The target is glucosyl-3-phosphoglycerate synthase, a glycosyltransferase from Bacillota. The site is a mostly helical surface where aromatic and aliphatic side chains lie among several arginines.

Target sequence: MANEELVILIPAYNEGPRIGSVLDVVCSYKREKRIIVIDDGSNDDTAKCAQQYPVELLQHTQNRGKGAALQTAIDYVKHASYWLFLDADLINLRHEHMDALLEPLRIDPKIGMTIGMFQKGGKLSVDLAQRFFAILNGQRGLSGKFVETLPNLSWTRFGVEIFLSRVAQHQGVPIAMPILRGITHHTKESKLGFVPGFRYRLQMYRECIYALMNWQRFIPLPSNTEVCSNNKLEFEEKR

Starting binder sequence: MELTDLEIISGMLLLMKEEVEDDDDEDGEEVAEEIDELAEEVEEGEEDNTSSSTSRKARRIALKVIEFMDEYLFN

The design is a 75-residue minibinder that meets the site mainly through helices 1 and 3. Every residue numbered above 100 here belongs to the target, and the others belong to the binder. All structures and shifts in binding come from computation, with nothing measured at the bench. Each step makes replacements in the parent sequence, the best design so far, and they carry forward only if the prediction improves.

## Step 1: M16F/E19L

M16F/E19L is predicted to bind much worse. In the parent's helix 1, M16 lies against target L202 and Y205, while E19 touches F198 and forms a salt bridge with R201. Leucine cannot keep that bridge, and phenylalanine may fit poorly where flexible methionine sat. The variant has no reliable modelled placement, so these reasons are inferences.

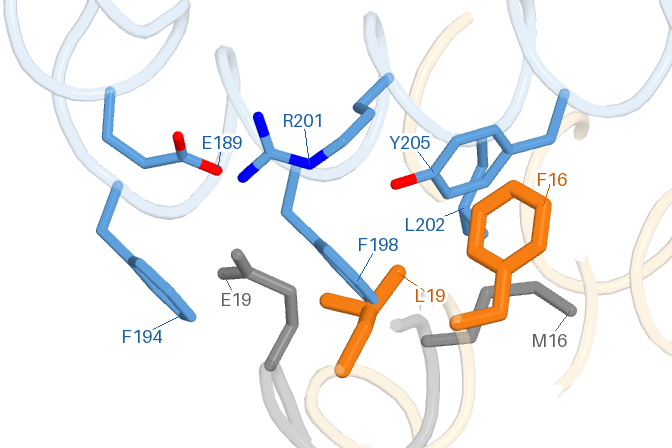
E19L and M16F overlaid on the parent's pose near target F198, R201, L202 and Y205, with old side chains gray, new ones orange and target residues blue. These views use one predicted model apiece and draw its polar contacts as dashes; the text goes by what most predictions agree on, which may be fewer bonds.

## Step 2: E2I/L3A/I8L/V65R

Computed binding drops sharply with E2I/L3A/I8L/V65R. The parent's I8 contacts target I135 and L212, V65 contacts I209, and loop residues E2 and L3 only graze the surface. A charged arginine facing nonpolar I209 is a plausible problem, but the variant's placement is too uncertain to show it.

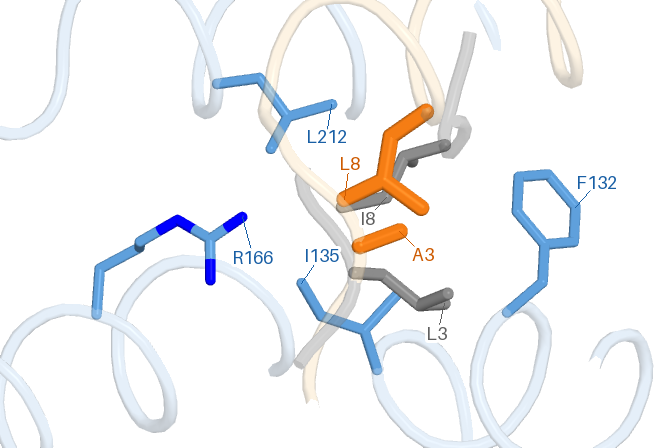
I8L and L3A beside target F132, I135, R166 and L212.

## Step 3: E2Y/M12F

E2Y/M12F is expected to be a stronger binder and becomes the parent sequence. On helix 1, M12 reached target C208 and I209; F12 keeps both and adds F132, L136, I162 and Y205, apparently filling a hydrophobic pocket. In the loop, Y2 rests against Q169 and I175 and hydrogen bonds to the V173 backbone. Either replacement could account for the gain.

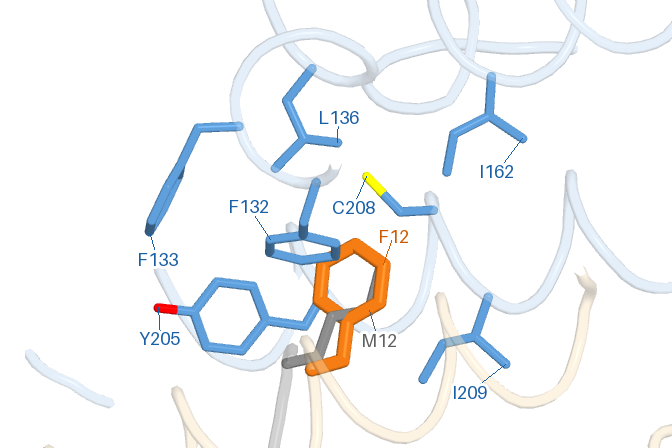
M12F among target F132, L136, I162, Y205, C208 and I209.

## Step 4: E19D/L73F

E19D/L73F leaves computed binding about level and is not kept. The shorter D19 retains the salt bridge to target R201 but loses a hydrogen bond to Y205. On helix 3, F73 preserves the L202 contact and backbone hydrogen bond to R199, while trading side-chain contact with R199 for F198.

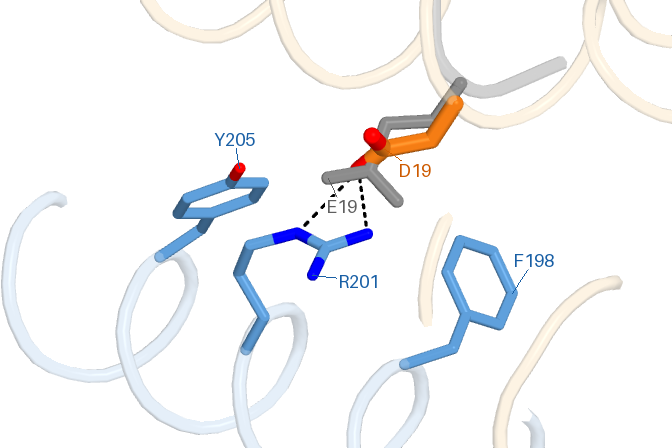
E19D with target F198, R201 and Y205.

## Step 5: E7Q/D70R

E7Q/D70R is predicted to bind worse. Position 7 only brushes target L128 in either form. On helix 3, however, D70 formed a salt bridge with R206, and R70 puts a positive charge beside that arginine. Turning attraction into repulsion is the likelier cause.

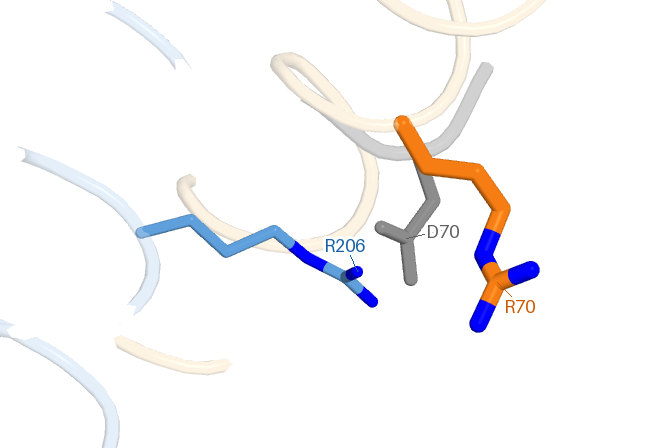
D70R next to target R206.

## Step 6: F12L/M16D

With F12L/M16D, the design is expected to be a far weaker binder. No dependable complex emerges. Leucine probably fills less of the F12 pocket, and aspartate brings a charge to where M16 met target L202 and Y205. Burying a carboxylate without a partner is generally costly.

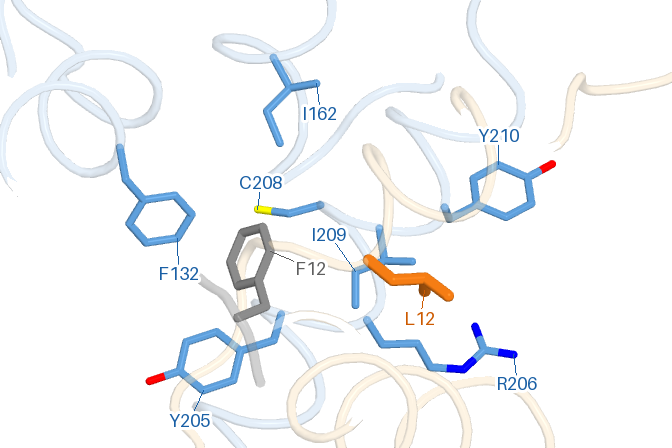
F12L overlaid on the parent's pose, with target F132, I162, Y205, C208 and I209.

## Step 7: D5G/E19M

Computed binding goes down for D5G/E19M. On helix 1, G5 gives up the salt bridge to target R166 and close contact with L212 and M213. M19 lies along F198, R201, L202 and Y205, but without the glutamate's salt bridge or hydrogen bond. The added nonpolar contact seems not to repay these losses, and glycine may also loosen the helix.

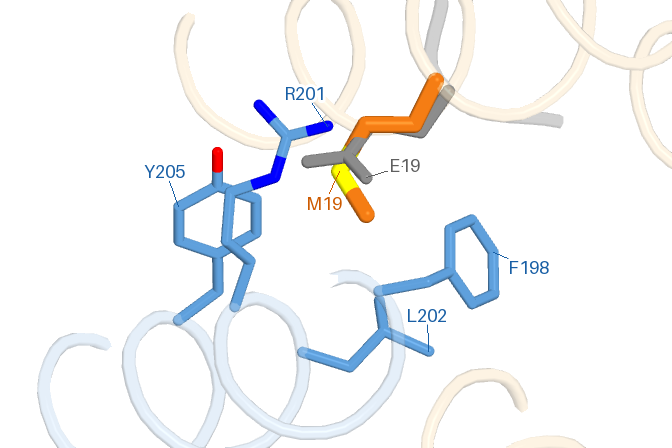
E19M alongside target F198, R201, L202 and Y205.

## Step 8: Y2E/I8Y/V20T/A62V

Y2E/I8Y/V20T/A62V is predicted to bind far worse. Returning to E2 removes the tyrosine's contact with target I175 and its hydrogen bond to V173. Y8 adds F132, T20 settles against F198 and V62 stays on M213, but binder L3 loses its backbone hydrogen bond to R166. Extra bulk at 8 or 62 may disturb how the binder sits.

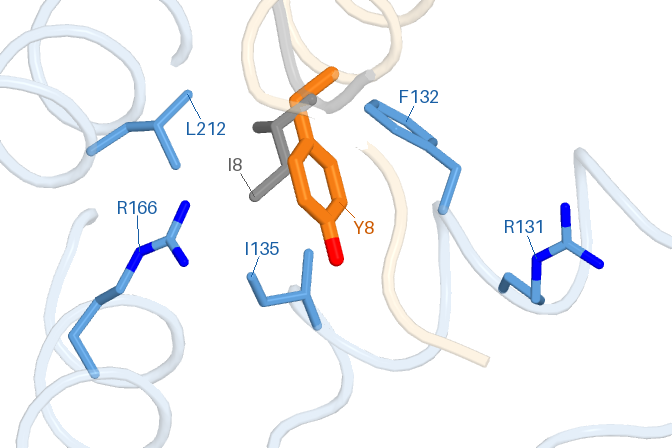
I8Y near target F132, I135, R166 and L212.

## Step 9: G11A/A62L

A much weaker binder is expected from G11A/A62L. On helix 1, A11 meets target L128 and F132, where glycine only skimmed F132. On helix 3, L62 adds L212 to the M213 contact. Yet F12 loses L136, and E19 loses its hydrogen bond to Y205, suggesting that the larger side chains prop the helices out of position.

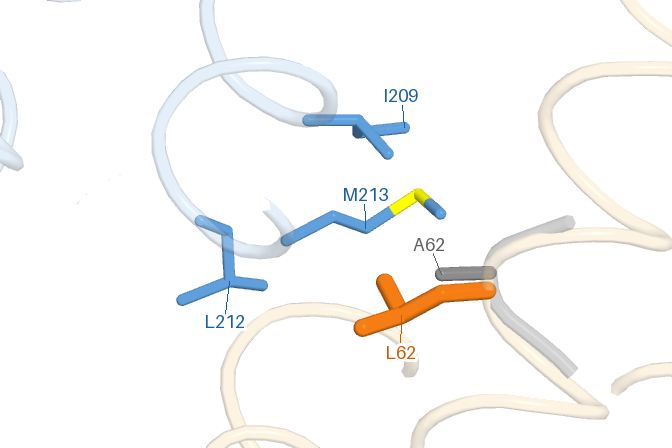
A62L with target I209, L212 and M213.

## Step 10: L3I/M69I

Computed binding goes up with L3I/M69I, and both replacements enter the parent sequence. I3 trades target I135 for L128 while keeping R131, F132 and the backbone hydrogen bond to R166. On helix 3, I69 trades Y205 for L202 and stays against R206. Nearby, E7 gains a salt bridge to R131, and Y2 hydrogen bonds to R131 instead of V173. The benefit may lie in this overall resettling.

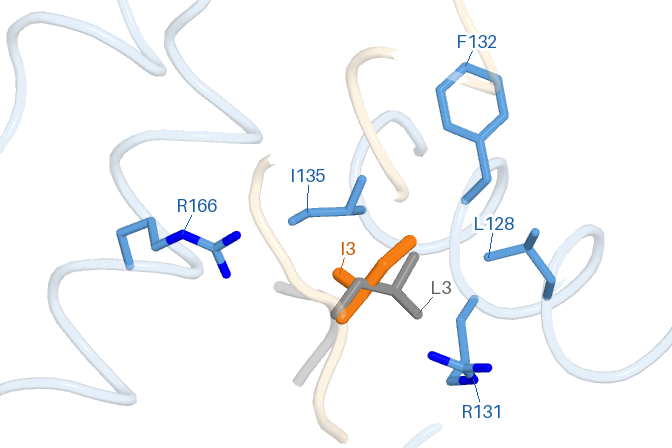
L3I among target L128, R131, F132, I135 and R166.

## Step 11: F12I/I66V

F12I/I66V is predicted to bind about as well as the parent sequence, which stays unchanged. I12 holds target F132, Y205 and I209 but no longer reaches L136, I162 or C208. V66 keeps R206 and I209 while losing Y210 and M213. Smaller hydrophobic residues appear tolerated, though the contacts do not explain why the losses cost so little.

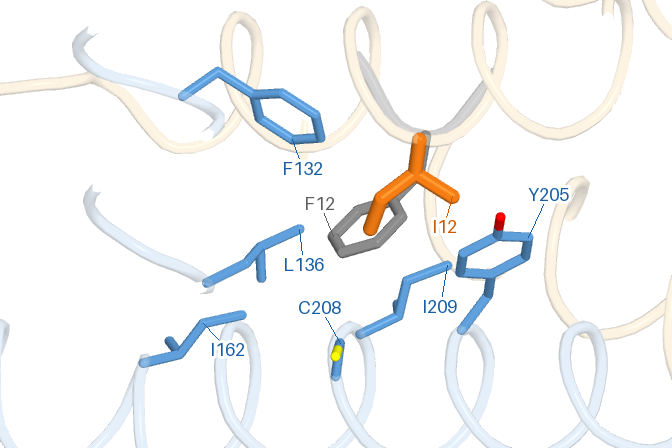
I12 in place of F12, with target F132, L136, I162, Y205, C208 and I209.

## Step 12: R59Y/Y72A

R59Y/Y72A is expected to be a weaker binder. On helix 3, Y59 removes a positive charge near target R217 and gains L212 and M213, which looks favorable. A72, however, loses the tyrosine's contacts with F198 and L202, and this may outweigh any benefit at 59.

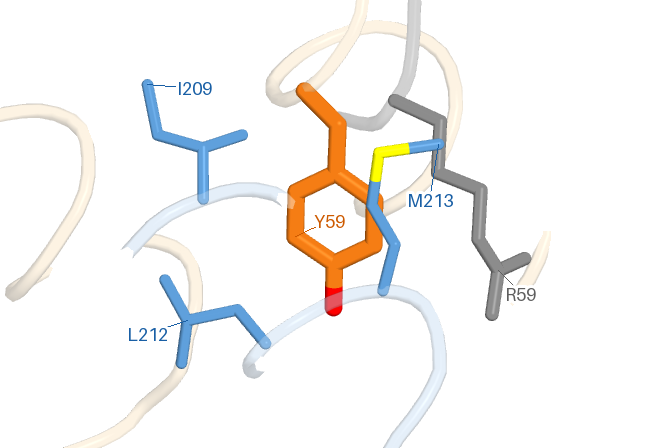
R59Y near target I209, L212 and M213, with the parent overlaid on the variant's pose.

## Step 13: M1L/F12W/L63V/Y72D

Computed binding falls steeply for M1L/F12W/L63V/Y72D. W12 keeps the phenylalanine's partners and adds target L212, but the other positions withdraw: L1 from I135, V63 from M213, and D72 from F198 and largely from L202. The lost nonpolar contact, the new charge or crowding by tryptophan could each contribute.

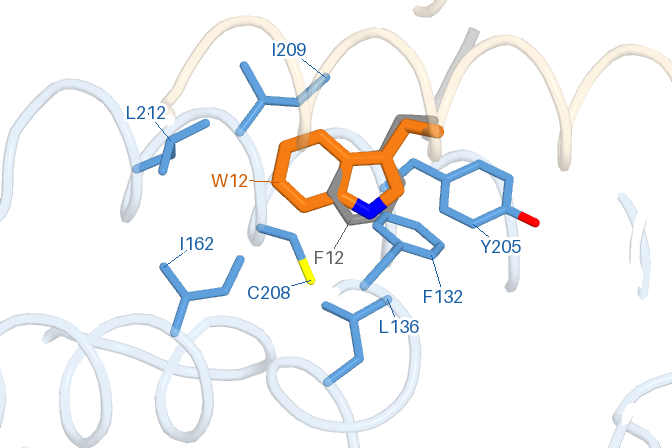
F12W among target F132, L136, I162, Y205, C208, I209 and L212.

## Step 14: G11A/D70Y

G11A/D70Y is predicted to bind much worse. A11 gains contact with target L124 and F132, while Y70 forfeits the salt bridge to R206 and hardly reaches it. The result echoes step 5 for position 70 and step 9 for position 11, so both replacements are suspect.

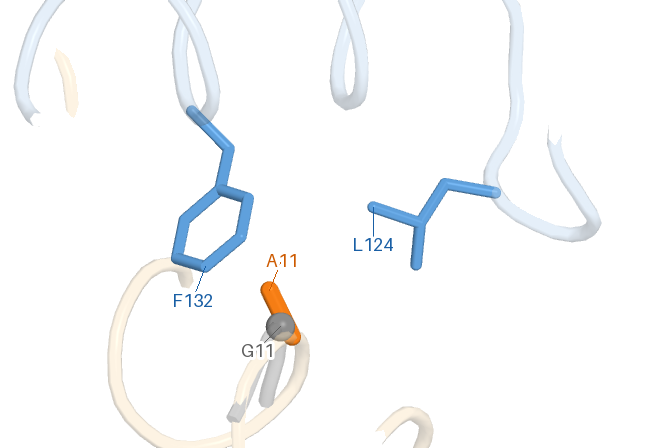
G11A beside target L124 and F132.

## Step 15: M1Q/E19D/D23E/Y72I

M1Q/E19D/D23E/Y72I is predicted to bind better and becomes the parent sequence. Loop residue D23 had no stable partner, whereas the longer E23 reaches target F194 and F198. D19 keeps the R201 salt bridge and Y205 hydrogen bond. I72 retains L202 but not F198, and Q1 lets go of I135 and M177. The reach of E23 is a possible explanation, although no variant tests it alone.

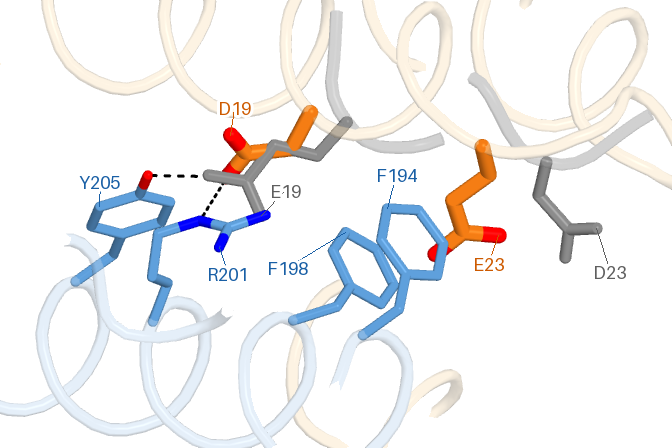
E19D and D23E with target F194, F198, R201 and Y205.

## Step 16: Y2W/D5S/I8V/R59K

Computed binding is essentially unchanged by Y2W/D5S/I8V/R59K, so the parent sequence stands. W2 extends beyond target Q169 to S165, A168 and I175. Meanwhile, S5 loses the R166 salt bridge, V8 loses I135, and K59 leans on M213 without the arginine's hydrogen bond. Gains and losses may cancel.

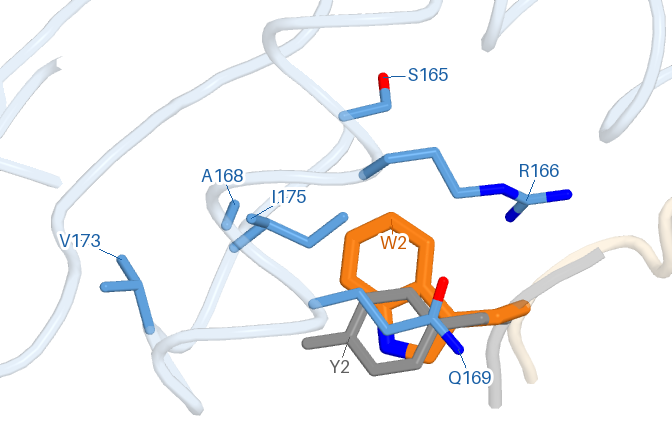
Y2W near target S165, A168, Q169 and I175.

## Step 17: Y2F/F12E

Y2F/F12E is expected to be a far weaker binder. F2 loses target Q169, and E12 keeps only F132 from the pocket. The binder shifts, breaking the I3 hydrogen bond to R166 and the E7 salt bridge to R131. The hydrophobic pocket probably cannot accommodate a charge.

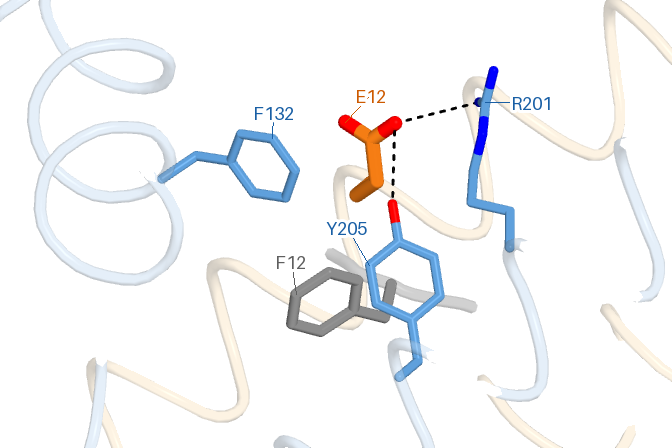
F12E with target F132, R201 and Y205, the parent overlaid on the variant's pose.

## The resulting design

The best design comes from step 15 and is predicted to bind far better than the start, with a confidently modelled interface. It carries M1Q/E2Y/L3I/M12F/E19D/D23E/M69I/Y72I.

Final sequence: QYITDLEIISGFLLLMKEDVEDEDDEDGEEVAEEIDELAEEVEEGEEDNTSSSTSRKARRIALKVIEFIDEILFN

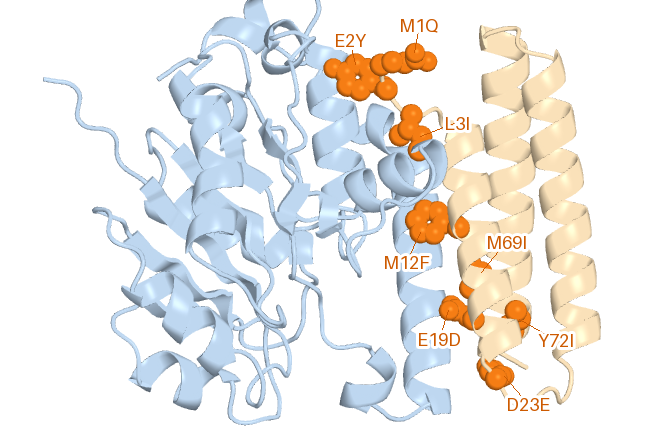
The whole final complex, with the target pale blue, the binder pale orange and side chains that differ from the start as orange spheres.

## What this target wants

Replacements always came in groups, so preferences at single positions are inferred. The predictions favor a hydrophobic center built around binder position 12, with phenylalanine in the pocket formed by target F132, L136, I162, Y205, C208 and I209; isoleucine also appears acceptable. Nonpolar residues at 3, 8, 16, 65, 66, 69 and 72 extend that surface. At the edges, the favored designs have tyrosine or tryptophan at 2 near Q169 and glutamate at 23 reaching F194 and F198.

The predictions also favor acids facing the target's arginines, especially aspartate or glutamate at 19 for R201 and aspartate at 70 for R206. E7 pairs with R131 and D5 with R166, though the latter bridge was lost in one variant without a net penalty.

They disfavor charges at 12, 16, 65 or 72, loss of the acids at 19 or 70, and larger residues in place of G11 or A62, even where the extra bulk adds contacts.